The target is an SMI1/KNR4 family protein from an unclassified Verrucomicrobium, possibly a single domain of it.

Target sequence: MKVVASLFPPGANQDVIRAVRAVLPAAVPDDYFEFLARSDGGEVGFDEDDPAWFDCLQLYSSSEMLSLRSVFEELWPTFVVIGSDGGTQHLAYDMTAGEPWPLVMHLPGSGSTRVAATMTELAERYFRPVGEVIA

Starting minibinder: MTPEEVEEAVVEVLAAYDAVQRVRRREAAGFDPELTEEVEERMERLARRYGESPTDLDDLVALFERLLRMRPPQ

Predicted structure:
Amino acid sequence: MKVVASLFPPGANQDVIRAVRAVLPAAVPDDYFEFLARSDGGEVGFDEDDPAWFDCLQLYSSSEMLSLRSVFEELWPTFVVIGSDGGTQHLAYDMTAGEPWPLVMHLPGSGSTRVAATMTELAERYFRPVGEVIA
Amino acid sequence: MTPEEVEEAVVEVLAAYDAVQRVRRREAAGFDPELTEEVEERMERLARRYGESPTDLDDLVALFERLLRMRPPQ
């Protein structure tokens, strides 16, 4: 699939990152916060036609995490949600899979699909400039 | 509402939140967003289903909280 849209905002400052850390479980891996320091969220769109796969991937910004964390914690207490496909699937650390928690796409009523072992892997694979082809 | 119905409702509101944020981010980056129609459709659907039309992100957060309070005790 090919990246057809991307947006990587300026990184969050350390005070903001500290605030996000304070509302998340301590075991959320450091490379997630390192990504936020480089890009405060992000968005990529793909030319993917497979209905079983996502054609958009977004990472919530630090401000969105602060606004939405309590909703996700109450709704899905076994996940740390950090993004979505812009629809009904949500990108999350799966706390039931043991530390280090893998990243999954969670689809309510259907279950979860593993998408990466780490935020670093996820970002290197998917958060790419427009025009790049992803395997 | 059943727990499943509450989950569906909250996920629908999250999709509207995500759509509003995508439009705002693209506008701030100088892109001409194609998402305005999707946002309007999602907000109209929320208004039909839950009454008063949400108009901003604070309204959507309030709707999340209201829906979660409708969840039956486990």

Every structure and binding effect below, however plausible, is computed rather than measured.

## Candidate 1

Q: The starting design, our first parent, takes A to E at position 15, R to K at 25, R to A at 26 and L to S at 68. On the target, A15 grazes G87; R25 meets L7, Q58, E43 and E64; R26 pairs with E43; and the binder's L68 rests on V71 and E74. Good or bad for predicted binding?

A: Very bad, with no reliable pose. Removing a salt bridge and a hydrophobic contact together may explain it.

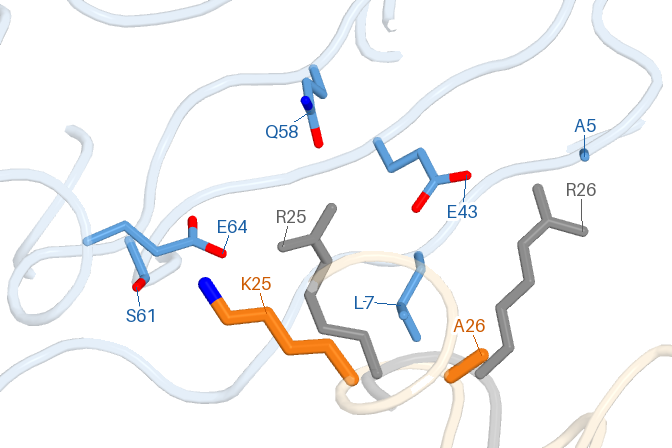
R to K at 25 and R to A at 26, overlaid on the parent's pose near target E43 and E64, with old side chains gray, new ones orange and target residues blue. Here and below, any dashes link polar atoms that lie close in one sampled model; the discussion ignores those that don't recur across predictions.

## Candidate 2

Q: Binder L14 lies against target F72 and H90, and Y17 against target E64 and L68. Is predicted binding lower or higher after L to T at position 14 and Y to Q at 17?

A: Much lower, and the pose is uncertain. Smaller, polar side chains probably cover this largely greasy patch poorly.

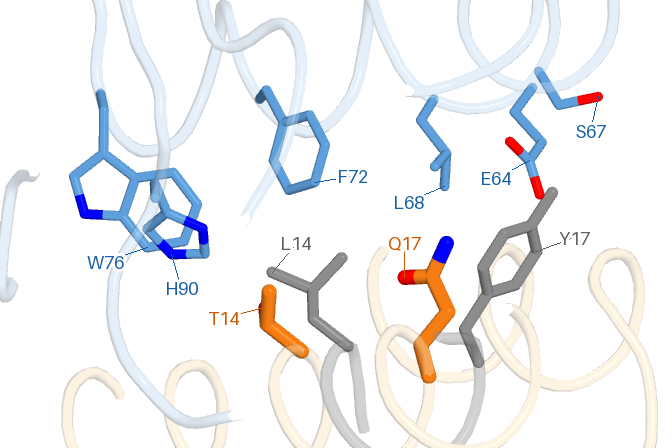
L to T at 14 and Y to Q at 17, near target L68, F72 and H90.

## Candidate 3

Q: Do A to M at position 15, Y to F at 17, R to K at 25 and R to Y at 26 cost any predicted binding? The old residues touch target G87, L68 and the acidic E43 and E64, among others.

A: Yes, binding is lost, along with a trustworthy pose. Tyrosine cannot replace the salt bridge at 26, one possible cause among several.

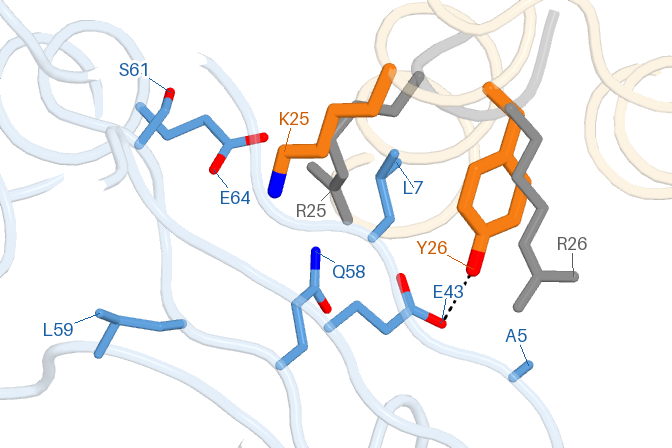
R to K at 25 and R to Y at 26, near target E43 and E64.

## Candidate 4

Q: Binder E7 hydrogen-bonds to target W76 and touches L75 and P108; binder F31 has no lasting contact. Should we expect E to Q at position 7 and F to A at 31 to boost binding?

A: No, expect a decline, with no dependable pose. Glutamine may accept the hydrogen bond less well than charged glutamate, though the lost phenylalanine could also matter.

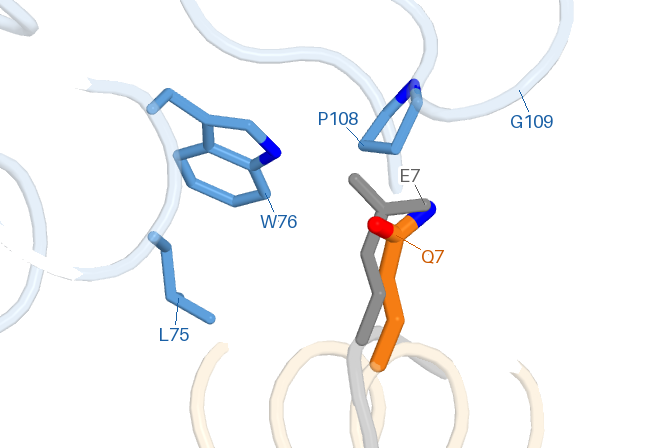
E to Q at 7, near target L75, W76 and P108.

## Candidate 5

Q: E to Q at position 7, beside target W76, now comes with R to E at 25, where arginine bridges target E43 and E64. Good or bad for modelled binding?

A: Very bad; the binder finds no clear placement. A glutamate facing those acids probably turns attraction into repulsion.

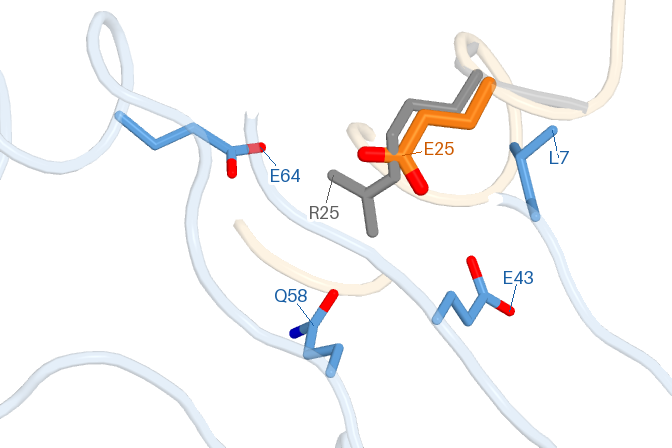
R to E at 25, overlaid on the parent's pose near target E43 and E64.

## Candidate 6

Q: Is predicted binding lower or higher after Y to L at position 17, R to W at 25, F to Y at 31 and R to E at 42? Y17 and R25 both meet target E64, F31 has no firm partner, and R42 skims target G86.

A: Far lower, without a credible pose. Bulky, uncharged tryptophan seems ill suited to the acidic patch, but it is not tested alone.

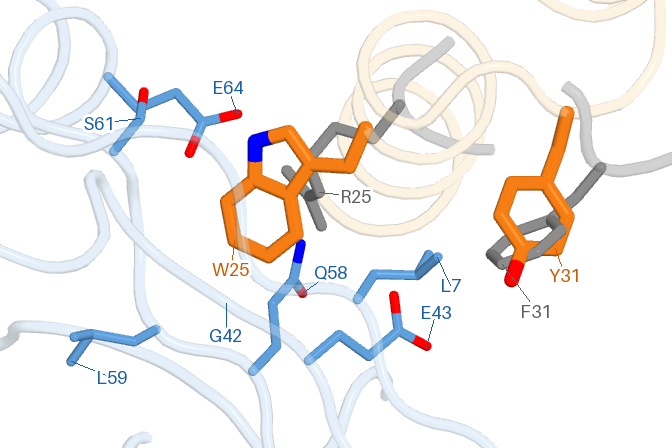
R to W at 25 and F to Y at 31, near target L7, E43 and E64.

## Candidate 7

Q: Binder D18 hydrogen-bonds to target Q58, Y60 and S84, while E7, R22 and R71 meet target W76, E43 and E74 respectively. Do E to Q at position 7, D to E at 18, R to E at 22 and R to I at 71 cost any predicted binding?

A: Yes, a great deal, and the pose is unresolved. Lengthening residue 18 may upset its hydrogen bonds, and E22 may repel the target's acids.

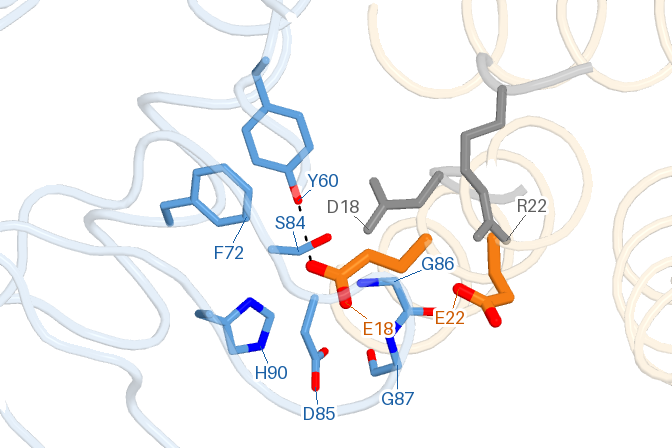
D to E at 18 and R to E at 22, near target Y60, S84 and H90.

## Candidate 8

Q: Binder L68 touches target V71 and E74, and R71 forms a salt bridge and a backbone hydrogen bond with E74. Should we expect L to F at position 68 and R to K at 71 to boost binding?

A: No, expect essentially no change, so the parent stays. F68 shifts to target L75, and K71 has no regular partner. This edge of the interface appears forgiving.

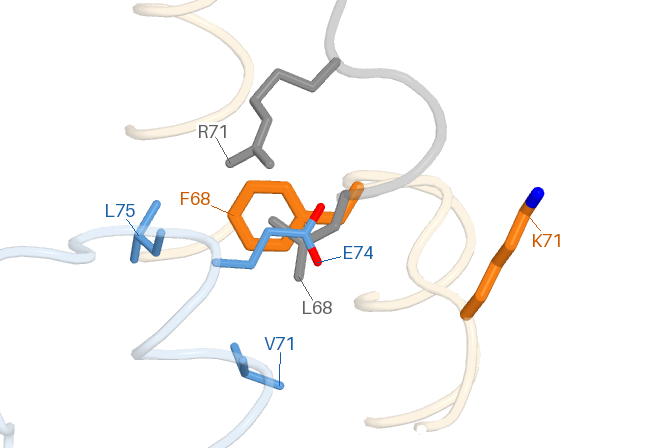
L to F at 68 and R to K at 71, near target V71, E74 and L75.

## Candidate 9

Q: Take E to K at position 7, D to I at 18, R to Y at 22 and R to Y at 25. The old residues engage target W76, the Q58/Y60/S84 cluster and the E43/E64 pair. Good or bad for predicted binding?

A: Very bad, with no convincing pose. Disrupting polar contacts all along the first helix is the likely cause.

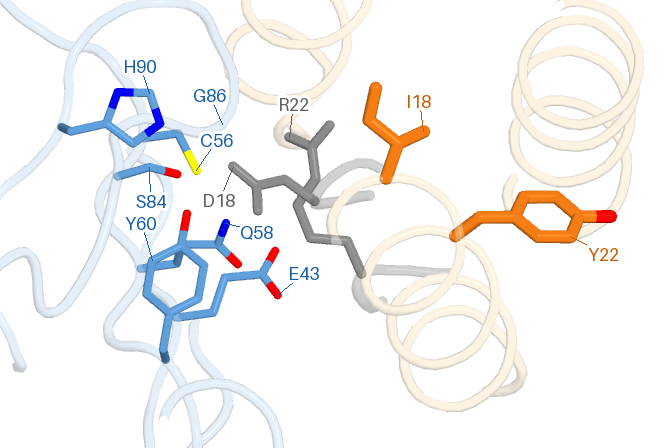
D to I at 18 and R to Y at 22, overlaid on the parent's pose near target E43, Q58 and Y60.

## Candidate 10

Q: Binder D18 and R25 both hydrogen-bond to target Q58, among other contacts. Is predicted binding lower or higher after D to I at position 18 and R to K at 25?

A: Lower, and the placement is doubtful. Lysine keeps its charge, whereas isoleucine's side chain cannot hydrogen-bond, making position 18 the stronger suspect.

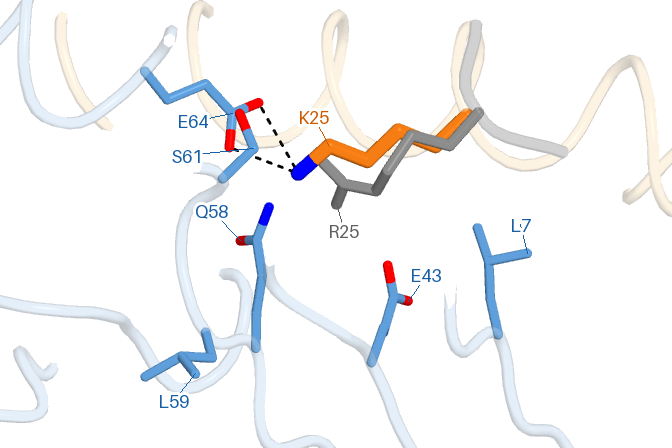
R to K at 25, near target E43, Q58 and E64.

## Candidate 11

Q: Binder E7 hydrogen-bonds to target W76, and Q21 to target E64. Do E to S at position 7 and Q to E at 21 cost any predicted binding?

A: Yes, heavily, and no firm pose emerges. Serine may be too short to reach W76, while E21 probably repels E64.

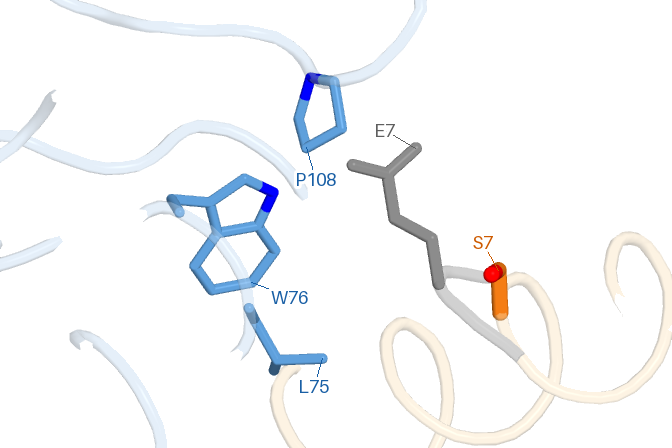
E to S at 7, near target L75, W76 and P108.

## Candidate 12

Q: Binder Y17 leans on target E64 and L68, and binder L68 on target V71 and E74. Should we expect Y to H at position 17 and L to I at 68 to boost binding?

A: No, expect little difference; the parent is kept. H17 retains tyrosine's partners, and I68 touches target E74 and L75. Similar shapes seem to do similar jobs here.

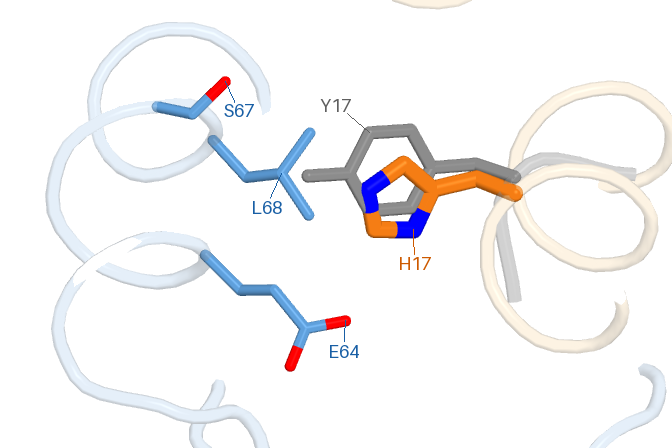
Y to H at 17, near target E64, S67 and L68.

## Candidate 13

Q: Binder Q21 hydrogen-bonds to target E64, while D59 makes no sustained contact. Good or bad for predicted binding: Q to R at position 21 and D to E at 59?

A: Very good, and this becomes the parent. R21 forms a salt bridge with target E64 and a hydrogen bond to Q58, and binder Y17 gains a hydrogen bond to E64. E59 still has no partner, so charge pairing at 21 is the likelier, though unproven, explanation.

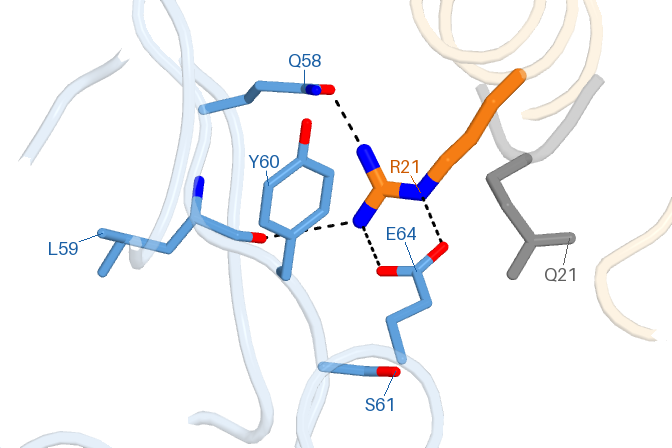
Q to R at 21, near target Q58 and E64.

## Candidate 14

Q: In this parent, R26 and R71 pair with target E43 and E74, F31 covers target A5, L7 and V130, and F64 meets target L68 and V71. Is predicted binding lower or higher after R to L at position 26, F to H at 31, F to A at 64 and R to H at 71?

A: Neither; it is essentially the same, and the parent stands. Of the new residues, only A64 keeps a contact, with target V71. The others may be peripheral, or contacts regained by binder E7 and Y17 may compensate.

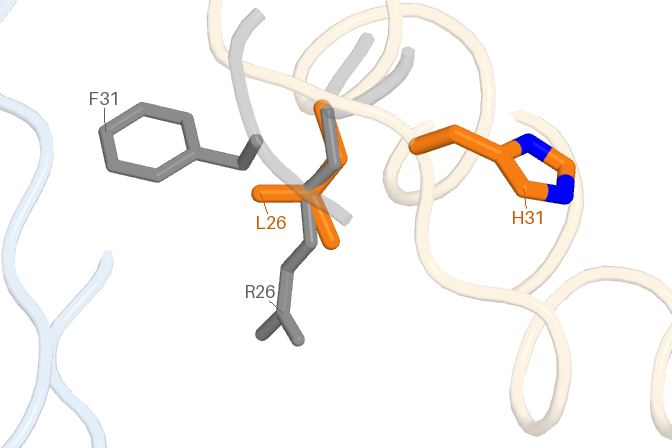
F to H at 31 and R to L at 26, with the old binder overlaid on the new pose and no target residue near enough to draw.

## Candidate 15

Q: Do A to V at position 19, V to W at 20, E to S at 52 and F to A at 64 cost any predicted binding? A19 brushes target G86, F64 touches target L68 and V71, and the other two lack stable contacts.

A: No, it gains binding and becomes the parent. V19 still only brushes G86, W20 and S52 remain unengaged, and A64 keeps V71. Binder L14 now also reaches V71, perhaps using the vacated room, but the contacts do not clearly explain the gain.

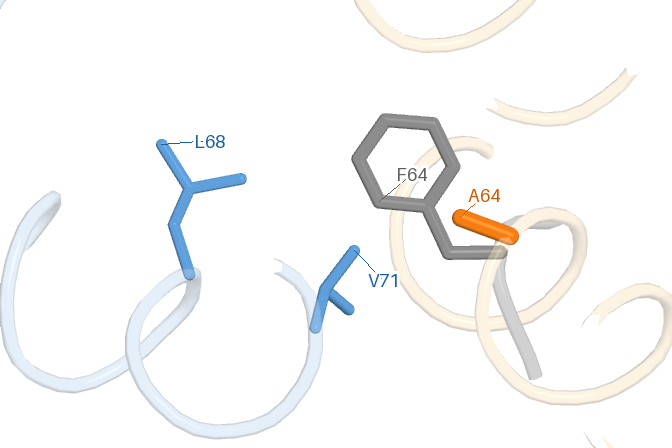
F to A at 64, near target L68 and V71.

## Candidate 16

Q: Binder R25 now bonds with target S61 and E64, and E65 lightly touches target S70 and V71. Should we expect R to K at position 25 and E to R at 65 to boost binding?

A: No, expect about the same; neither is carried forward. K25 keeps the E64 salt bridge but loses S61, while R65 hydrogen-bonds to target S70 and the backbone of S67. The effects may cancel.

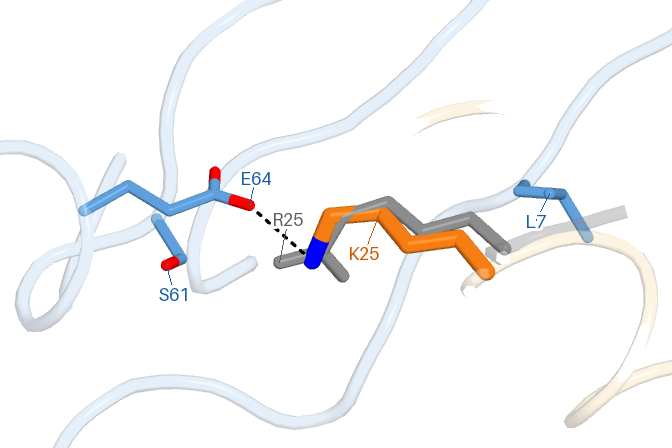
R to K at 25, near target S61 and E64.

## Candidate 17

Q: Binder E7 touches target L75 and hydrogen-bonds to W76; R25 holds target S61 and E64. Good or bad for predicted binding: E to R at position 7 and R to K at 25?

A: Bad. R7 keeps L75 but loses the hydrogen bond, and K25 only touches target L7. Since K25 was tolerated in candidate 16, suspicion falls on R7, whose side chain cannot accept a bond from tryptophan's NH.

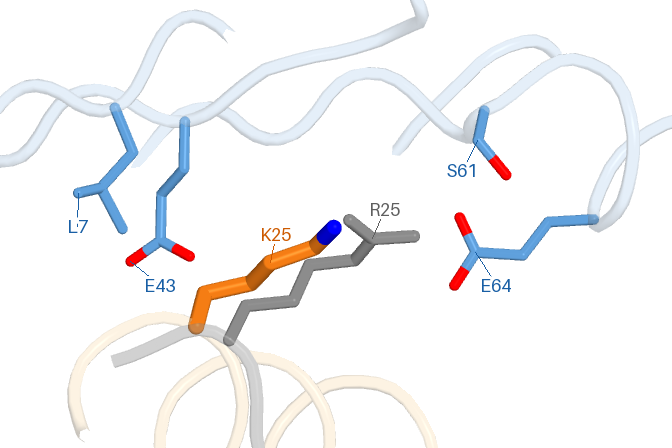
R to K at 25, near target L7, S61 and E64.

## Candidate 18

Q: Binder L60 has no consistent target contact, and E65 grazes target S70 and V71. Is predicted binding lower or higher after L to F at position 60 and E to R at 65?

A: Higher, giving a new parent. R65 hydrogen-bonds to target S70, and binder R21 adds a salt bridge to E43. F60 still lacks a partner, so any help from it is probably indirect; neither substitution is tested alone.

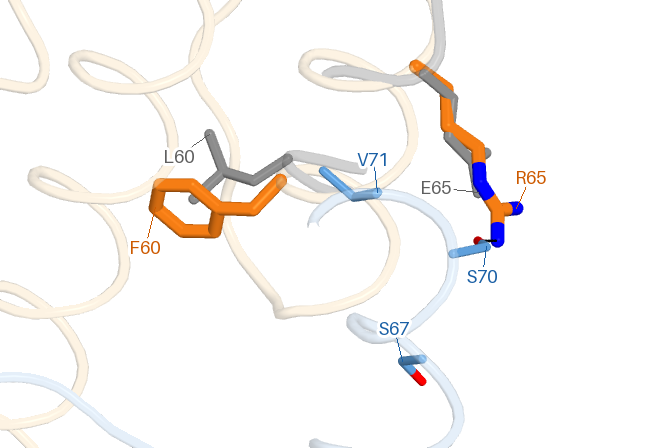
E to R at 65 and L to F at 60, near target S67, S70 and V71.

## Candidate 19

Q: Binder L14 sits on target V71 and F72, and L57 on target E64, S67 and L68. R65 bonds to target S70, and R71 to the backbone of target E74. Do L to S at position 14, L to E at 57, R to E at 65 and R to M at 71 cost any predicted binding?

A: Yes, binding is lost. S14 gains a hydrogen bond to target H90 but leaves V71, E57 sits close to the like-charged target E64, and both arginine bonds vanish. Reduced hydrophobic cover and repulsion probably both contribute.

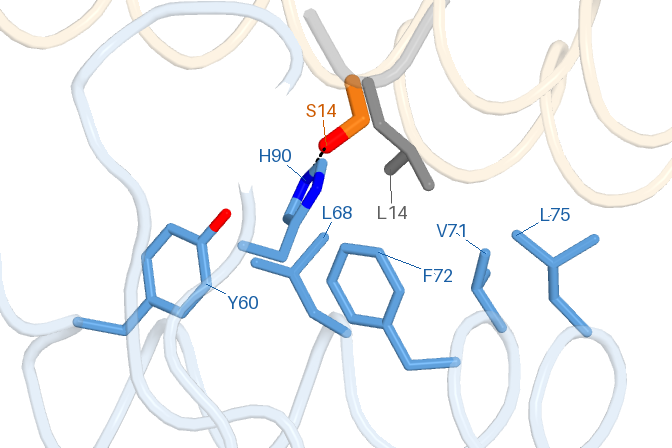
L to S at 14, near target V71, F72 and H90.

## What the predictions favor

The best design is candidate 18, which carries the substitutions of candidates 13, 15 and 18. It has a confident modelled interface and is predicted to bind far better than the start.

Final sequence: MTPEEVEEAVVEVLAAYDVWRRVRRREAAGFDPELTEEVEERMERLARRYGSSPTDLDEFVALARRLLRMRPPQ

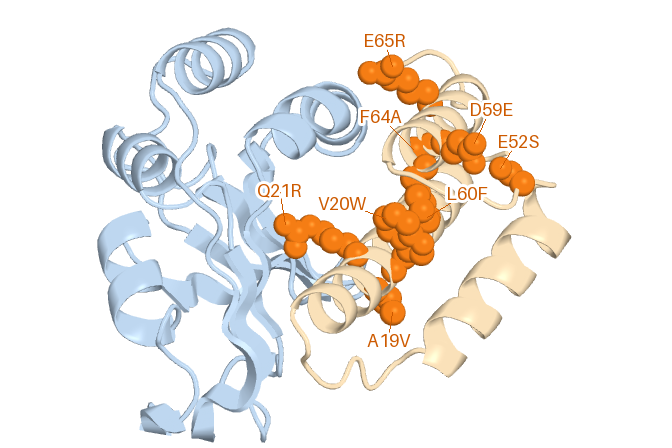
The final complex, with the target pale blue, the binder pale orange and side chains that differ from the start as orange spheres.

Because substitutions always came in groups, the preferences at single positions are inferences. The binder's first helix carries most of the interface. The predictions favor glutamate at 7 to accept a hydrogen bond from target W76, and hydrophobic residues at 10, 11 and 14 against target V71, F72, L75 and W76. Position 17 suits tyrosine or histidine, and 18 suits aspartate among target Q58, Y60, S84 and H90.

The target's acidic patch favors positive charge, above all arginine at 21 between E43 and E64, supported by arginine at 22 near target D55. On the binder's third helix, the best design has leucine at 57, a small residue at 64 and arginine at 65 reaching target S70. Positions 26, 31, 68 and 71 tolerate some change.

The predictions argue against acids at 21, 22, 25 or 57, small polar residues at 14, and replacing E7 or D18.